Interviewer: Which surface does this antibody Fv cover on its target, a PAAR repeat-containing protein from Mangrovibacter?

The target sequence is MIRQRVIRLGDKLSRGGSVTQASGALFGGIPVVLAGDQALCAIHGPTVVTEGYPGWIMNGRLVAVEQCHTQCGCSLISSLADAGVC

The starting Fv is VH: EVQLVESGGGLVQPGGSLRLSCAASGFTFTKYVMHWVRQAPGKGLEWVASISPKYGYTYYADSVKGRFTISADTSKNTAYLQMNSLRAEDTAVYYCAREVVYIGGKYANVLDYWGQGTLVTVSS VL: DIQMTQSPSSLSASVGDRVTITCRASQSVSNYLAWYQQKPGKAPKLLIYSASNLQSGVPSRFSGSRSGTDFTLTISSLQPEDFATYYCQQNYGLLLTFGQGTKVEIK

Structure prediction before any mutation:
Amino acid sequence: MIRQRVIRLGDKLSRGGSVTQASGALFGGIPVVLAGDQALCAIHGPTVVTEGYPGWIMNGRLVAVEQCHTQCGCSLISSLADAGVC
Amino acid sequence: EVQLVESGGGLVQPGGSLRLSCAASGFTFTKYVMHWVRQAPGKGLEWVASISPKYGYTYYADSVKGRFTISADTSKNTAYLQMNSLRAEDTAVYYCAREVVYIGGKYANVLDYWGQGTLVTVSS
Amino acid sequence: DIQMTQSPSSLSASVGDRVTITCRASQSVSNYLAWYQQKPGKAPKLLIYSASNLQSGVPSRFSGSRSGTDFTLTISSLQPEDFATYYCQQNYGLLLTFGQGTKVEIK
């Protein structure tokens, strides 16, 4: 079983800040973040999500999950306690 | 060639103030997070403060919060540490260091270049 | 705060010895772990980044590894210029933290 949690709009970066754009479908009423979506790092400033879970495509782009990176090197932290990757 | 040169250290009485400078050259200053890291005599390394020079975001260790202010002048490629209300426990060598995001195409987020340090002594 | 617990605090070794230094993070830091070497009166020098990658110009006798929250710096055959203090450092979170250091001394 894969235990990767999806990233949604407003989820945090490891160095502080949050994802500011989410182009995916709603999950629990909040849009899912895809690779290419924008974020704001608390130390590095504006950045983009650069990674997603291999093989999980939504709207032609990879679905971002916990521990995926931004361009500034931060890791994404999911707000979901128990959501998994399908 | 990347260079970081600290200056402004010296002897100061408790309650006094000093301003440290870190002059940077050999790289695009606004692309790198800058840090101050200090080392008390015979002790380990302690992070003090960070700045993003392009955006002006600043962060401080709890031990210095409210007393120290980090700043940058991007036109001079220089970071500063204004130290007020100095205490004996602030006695240390103060290093500036830059944080690099990538090395060899891999995420790093490490302090790849350090200055040689400037000594601050807080003593009566 | 993410605490980095480094061991041993000091060790004595002979030239040619294999030396191992460990660092444990109080929580996951992923691979955001660096190793630095510092000689007396000098600034720290980066050796290892991202837990296991060797910085340019660092001899191949240095290596780093990760097992969960435990990180190891290994010197495969200690040389005279390797007598120094070594620090680990995490950069996963906003607040940077260092291990307390390991002094490697000549036996």
């Amino acid at each position: 079983m894969i235990r990767q949690r999806v990233i949604r709009l407003g989820d945090k970066l490891s160095r502080g800040g949050s994802v500011t754009q989410a182009s995916g479908a709603l999950f629990g009423g909040i849009p899912v973040v895809l690779a290419g979506d924008q974020a704001l790092c608390a130390i590095h400033g504006p950045t983009v999500v650069t990674e997603g879970y291999p093989g999980w495509i939504m709207n032609g782009r990879l679905v971002a999950v916990e521990q995926c990176h931004t361009q500034c090197g931060c890791s994404l932290i999911s707000s979901l306690a128990d959501a998994g990757v399908c | 060639e990347v260079q970081l040169v600290e200056s402004g250290g010296g002897l100061v009485q408790p309650g006094g103030s000093l301003r440290l400078s870190c002059a940077a050259s050999g790289f695009t200053f606004t692309k790198y997070v800058m840090h101050w890291v200090r080392q008390a005599p015979g002790k380990g390394l302690e992070w003090v403060a960070s700045i993003s020079p392009k955006y002006g975001y600043t962060y401080y260790a709890d031990s210095v919060k409210g007393r120290f202010t980090i700043s940058a002048d991007t036109s001079k490629n220089t970071a500063y540490l204004q130290m007020n209300s100095l205490r004996a426990e602030d006695t240390a060598v103060y290093y500036c260091a830059r944080e690099v995001v990538y090395i060899g195409g891999k995420y790093a987020n490490v302090l790849d270049y350090w200055g040689q340090g400037t000594l601050v002594t807080v003593s009566s | 705060d993410i605490q980095m617990t480094q061991s041993p605090s000091s060790l004595s070794a002979s030239v040619g010895d294999r030396v191992t230094i460990t660092c444990r993070a109080s929580q996951s830091v992923s691979n955001y772990l660096a190793w630095y070497q510092q000689k007396p009166g000098k600034a720290p020098k980066l050796l290892i980044y991202s837990a296991s990658n060797l910085q340019s110009g660092v001899p191949s006798r240095f290596s780093g590894s990760r097992s969960g929250t435990d990180f190891t710096l290994t010197i495969s055959s200690l040389q005279p210029e390797d007598f120094a203090t070594y620090y680990c450092q995490q950069n996963y979170g906003l607040l940077l933290t260092f291990g307390q250091g390991t002094k490697v001394e000549i036996k």

Designer: Mostly loops, around S14 and R15, A42 to P46, and H69 to S75. All structures and outcomes here are computed predictions, with no experiment behind them. Binder residues carry HC or LC for heavy or light chain, and bare residues are the target's. Numbering is sequential along each chain.

Interviewer: What do HC Y59→R, HC Y107→R and HC N109→Y do together?

Designer: HC Y59 touches A42 and I43, HC Y107 lies against H69 and G73 while hydrogen-bonding to T50 and T70, and HC N109 bonds to the C72 backbone. The mutant is predicted to bind far worse. It has no reliable placement, so contacts cannot explain why.

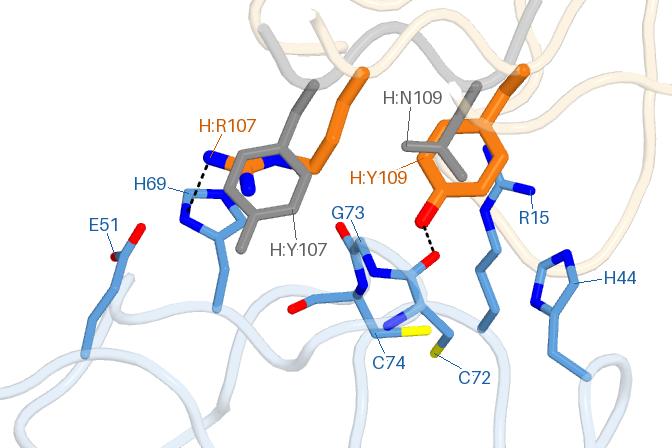
HC Y107→R and HC N109→Y near R15, H44, H69 and C72, with old side chains gray, new ones orange and target residues blue. Dashes in these pictures mark polar contacts in a single prediction; the text goes by what most predictions agree on, which may be fewer bonds.

Interviewer: And HC Y102→F, HC Y107→A and LC Y92→F?

Designer: Besides HC Y107, this changes HC Y102, which bonds to the Q71 backbone, and LC Y92, which holds S14. The modelled interface deteriorates. The pose is uncertain, and no single mutation can be blamed.

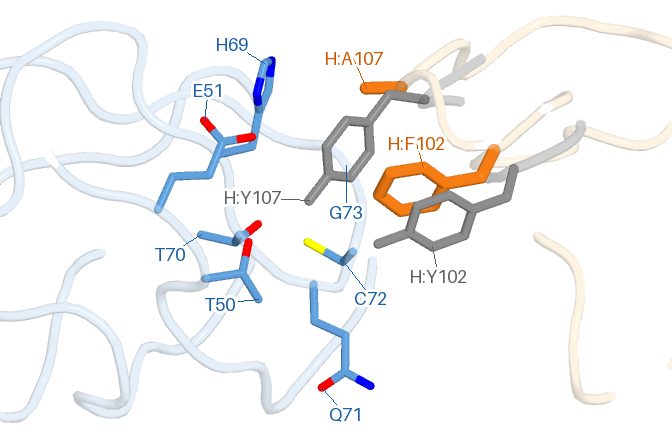
HC Y107→A and HC Y102→F near T50, H69 and Q71.

Interviewer: Suppose those tyrosines, facing Q71, H69 and S14, take HC Y102→N, HC Y107→E and LC Y92→L?

Designer: Predicted binding is worse. HC E107 bonds to S14 and S75, HC N102 only grazes G73, and LC L92 touches S14 without the hydrogen bond. Every mutant lacking HC Y107 suffers, suggesting its ring matters, though none isolates it.

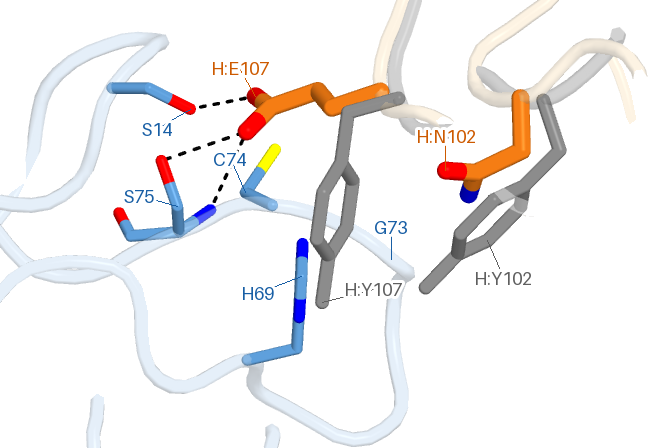
HC Y107→E and HC Y102→N near S14, G73 and S75, with the old binder overlaid on the new pose.

Interviewer: What about HC Y57→F alone?

Designer: That tyrosine rests on A42 and I43. Without its hydroxyl the modelled interface improves, making this the running best. Phenylalanine touches the same pair. A nonpolar ring plausibly suits them, but the contacts don't explain the gain.

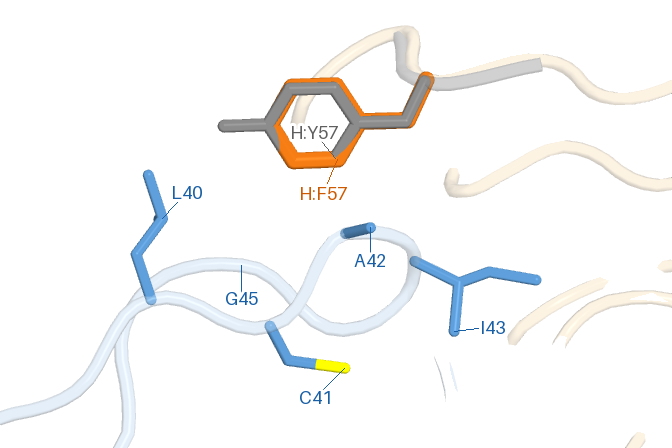
HC Y57→F beside A42 and I43.

Interviewer: How does LC S30→L fare?

Designer: The serine has no lasting contact with the target. This mutant is predicted to bind better and is carried forward. Leucine reaches Q67, probably adding buried surface, although LC Y32 loses its hydrogen bond to H69.

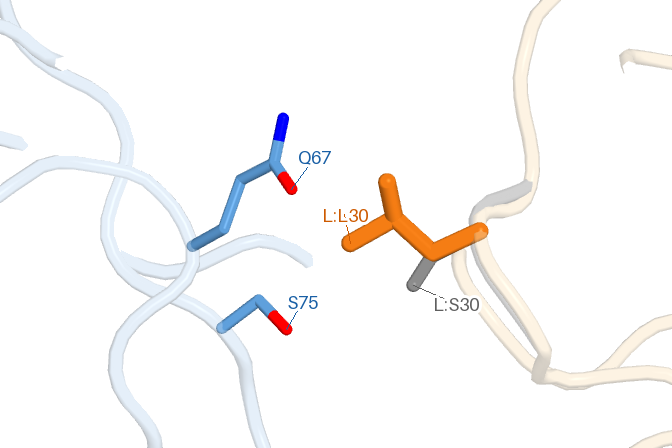
LC S30→L near Q67 and S75.

Interviewer: HC V101 sits against C72. What happens with HC V101→T?

Designer: The prediction hardly moves, so valine stays. Threonine, similarly sized and branched, still meets C72. Elsewhere, HC Y107 loses its T70 bond and LC Y32 its packing against G73.

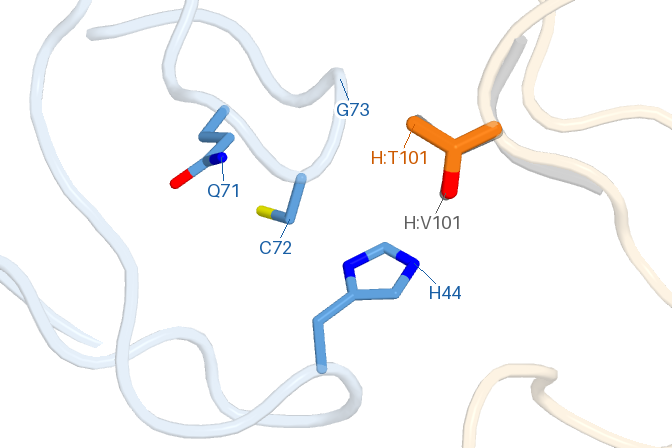
HC V101→T near H44 and C72.

Interviewer: And LC L94→F?

Designer: In the running best, that leucine touches R15 and I43. The modelled interface deteriorates. Phenylalanine keeps only R15, HC F57 leaves A42 and I43, and HC S52 stops packing against I43. The larger ring may unsettle its neighbours in this setting.

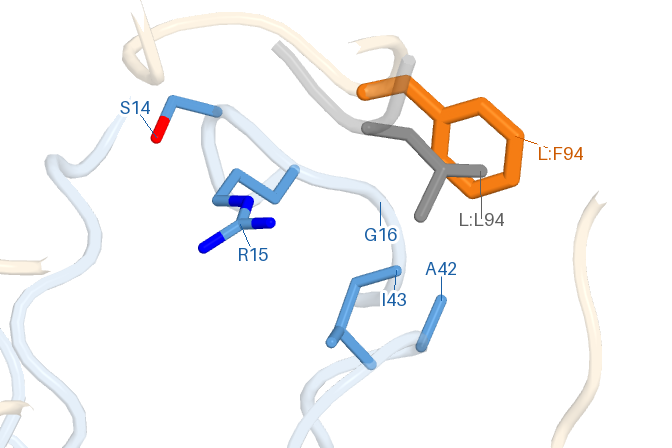
LC L94→F near R15, A42 and I43.

Interviewer: What comes of HC F57→N, HC V101→T and HC Y102→L?

Designer: The old residues meet A42 and I43, C72, and the Q71 backbone, respectively. The combination is predicted to bind worse. HC N57 adds a bond to the A42 backbone, but HC L102 makes no stable contact and HC S52 loses I43. Those losses may outweigh the new bond.

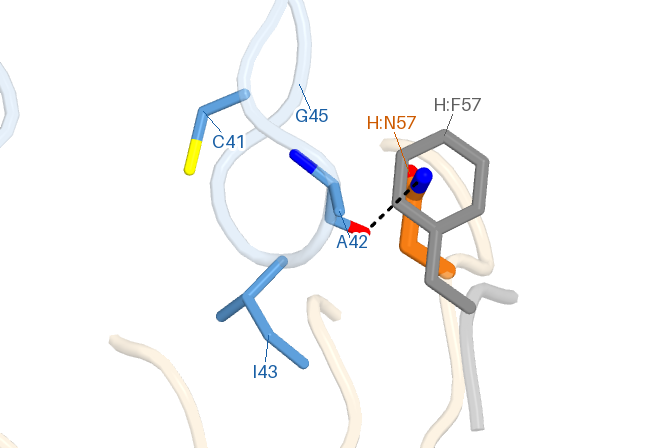
HC F57→N beside A42 and I43.

Interviewer: What comes of HC V101→T, LC L94→F and LC L95→P?

Designer: HC V101 touches C72, LC L94 touches R15 and I43, and LC L95 has no regular target partner. The modelled interface improves, and all three enter the running best. HC T101 keeps C72, LC F94 meets both R15 and I43, and HC F57 extends to G45. HC Y59 switches its hydrogen bond from the A42 backbone to that of R15. LC P95 stays off the target. Proline restricts backbone shape and might help the loop accommodate phenylalanine, but it never appears alone, so the credit is shared.

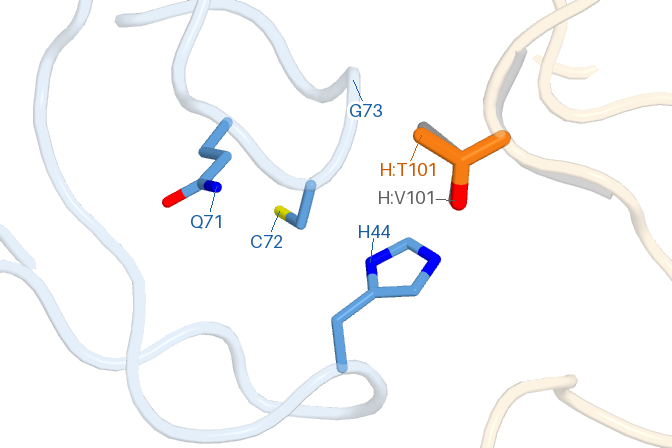
HC V101→T near Q71, C72 and G73.

Interviewer: HC Y55 lies across H44, G45 and P46. How about HC Y55→I?

Designer: Binding is predicted to be worse. Isoleucine merely brushes I43, H44 and G45, and HC Y59 loses R15 and I43. A broad, flat ring probably covers this glycine and proline stretch better than a short, branched chain.

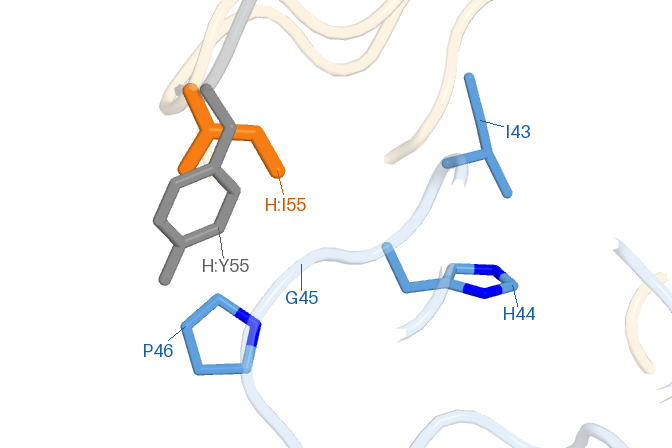
HC Y55→I near H44, G45 and P46.

Interviewer: What if HC F57→Y restores the hydroxyl?

Designer: The phenylalanine now covers A42, I43 and G45. The modelled interface is about as good either way, and HC F57 stays. Tyrosine makes the same contacts, so phenylalanine's earlier advantage apparently depends on its surroundings.

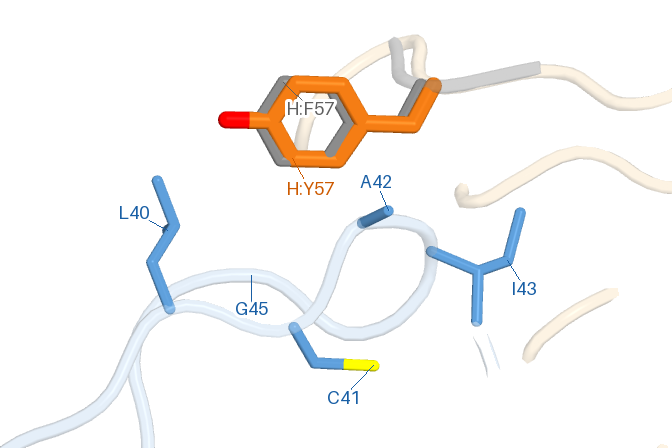
HC F57→Y beside A42, I43 and G45.

Interviewer: And LC F94→K, where the ring spans R15 and I43?

Designer: The modelled interface deteriorates sharply. Lysine keeps R15 but loses I43, while HC Y59 gives up R15 and A42. A positive charge beside arginine is probably unfavourable, and lysine offers I43 less nonpolar surface.

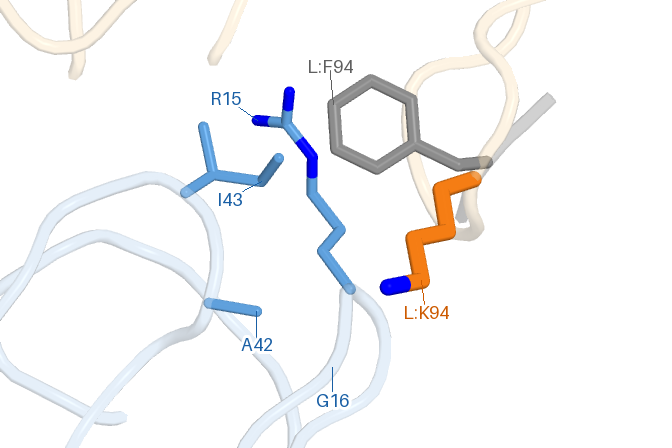
LC F94→K near R15 and I43.

Interviewer: What does HC N109→L do?

Designer: The asparagine bonds to the C72 backbone and touches G73. Predicted binding is essentially unchanged, so asparagine remains. Leucine nestles against H44, G73 and C74, and that packing may offset the missing hydrogen bond.

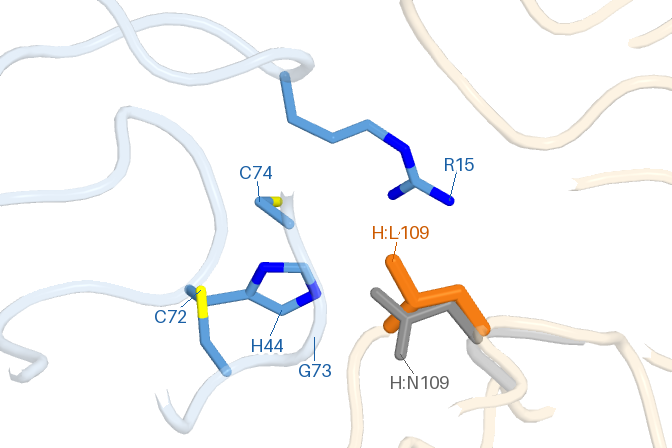
HC N109→L near H44, C72, G73 and C74.

Interviewer: And HC N109→H, at that same contact with C72 and G73?

Designer: This mutant is predicted to bind worse. Histidine keeps the C72 bond and touches R15, H44, G73 and C74, yet HC Y107 loses its T50 bond and LC Y32 its packing against S75. The rigid ring may gain contacts at its neighbours' expense.

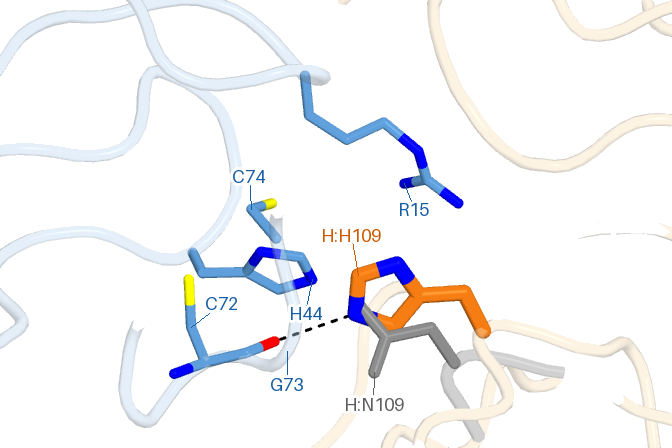
HC N109→H near R15, H44, C72 and C74.

Interviewer: How about HC V33→N, HC Y55→V and HC T101→W?

Designer: These positions touch I43, H44 to P46, and C72, respectively. Predicted binding is far worse, and no dependable pose emerges. Polarity beside I43, a lost ring or crowding at C72 could each contribute, but that is conjecture.

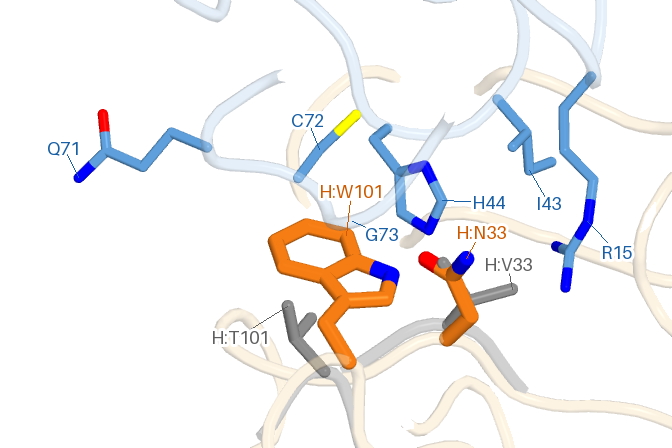
HC T101→W and HC V33→N near I43, H44 and C72, with the mutant overlaid on the earlier design's pose.

Interviewer: Which design is best overall?

Designer: The one carrying HC Y57→F, HC V101→T, LC S30→L, LC L94→F and LC L95→P. It is predicted to bind far better than the start, with a confidently modelled interface.

Its sequence is VH: EVQLVESGGGLVQPGGSLRLSCAASGFTFTKYVMHWVRQAPGKGLEWVASISPKYGFTYYADSVKGRFTISADTSKNTAYLQMNSLRAEDTAVYYCAREVTYIGGKYANVLDYWGQGTLVTVSS VL: DIQMTQSPSSLSASVGDRVTITCRASQSVLNYLAWYQQKPGKAPKLLIYSASNLQSGVPSRFSGSRSGTDFTLTISSLQPEDFATYYCQQNYGFPLTFGQGTKVEIK

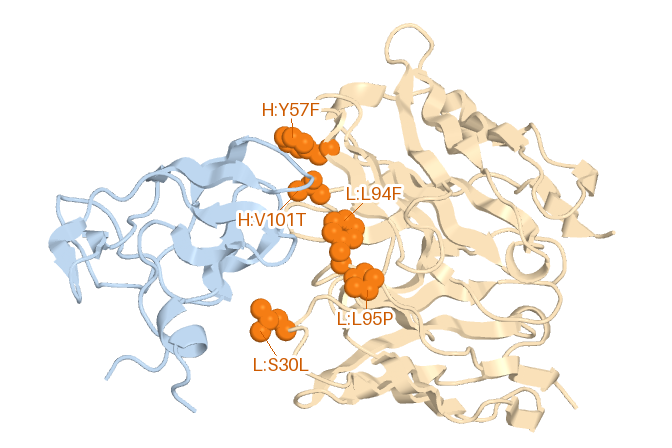
The final complex, with the target pale blue, the binder pale orange and mutated side chains as orange spheres.

Interviewer: So what does this target want from a binder?

Designer: The predictions favor nonpolar and aromatic cover over A42 to P46, supplied by HC V33, HC Y55, HC Y59 and either phenylalanine or tyrosine at HC 57. R15 takes a salt bridge from HC E99, which is never varied, and packing from LC F94, a ring favored only alongside LC P95 and HC T101.

Along H69 to S75, the favored design keeps HC Y102, HC Y107 and LC Y32, tyrosines that supply hydrogen bonds, while LC L30 adds contact with Q67. Modest side chains suit the area around C72: valine or threonine at HC 101, asparagine or leucine at HC 109.

The predictions argue against lysine at LC 94, histidine at HC 109 and a branched chain in place of HC Y55. They also discourage replacing HC Y107, though that evidence comes only from combined mutations.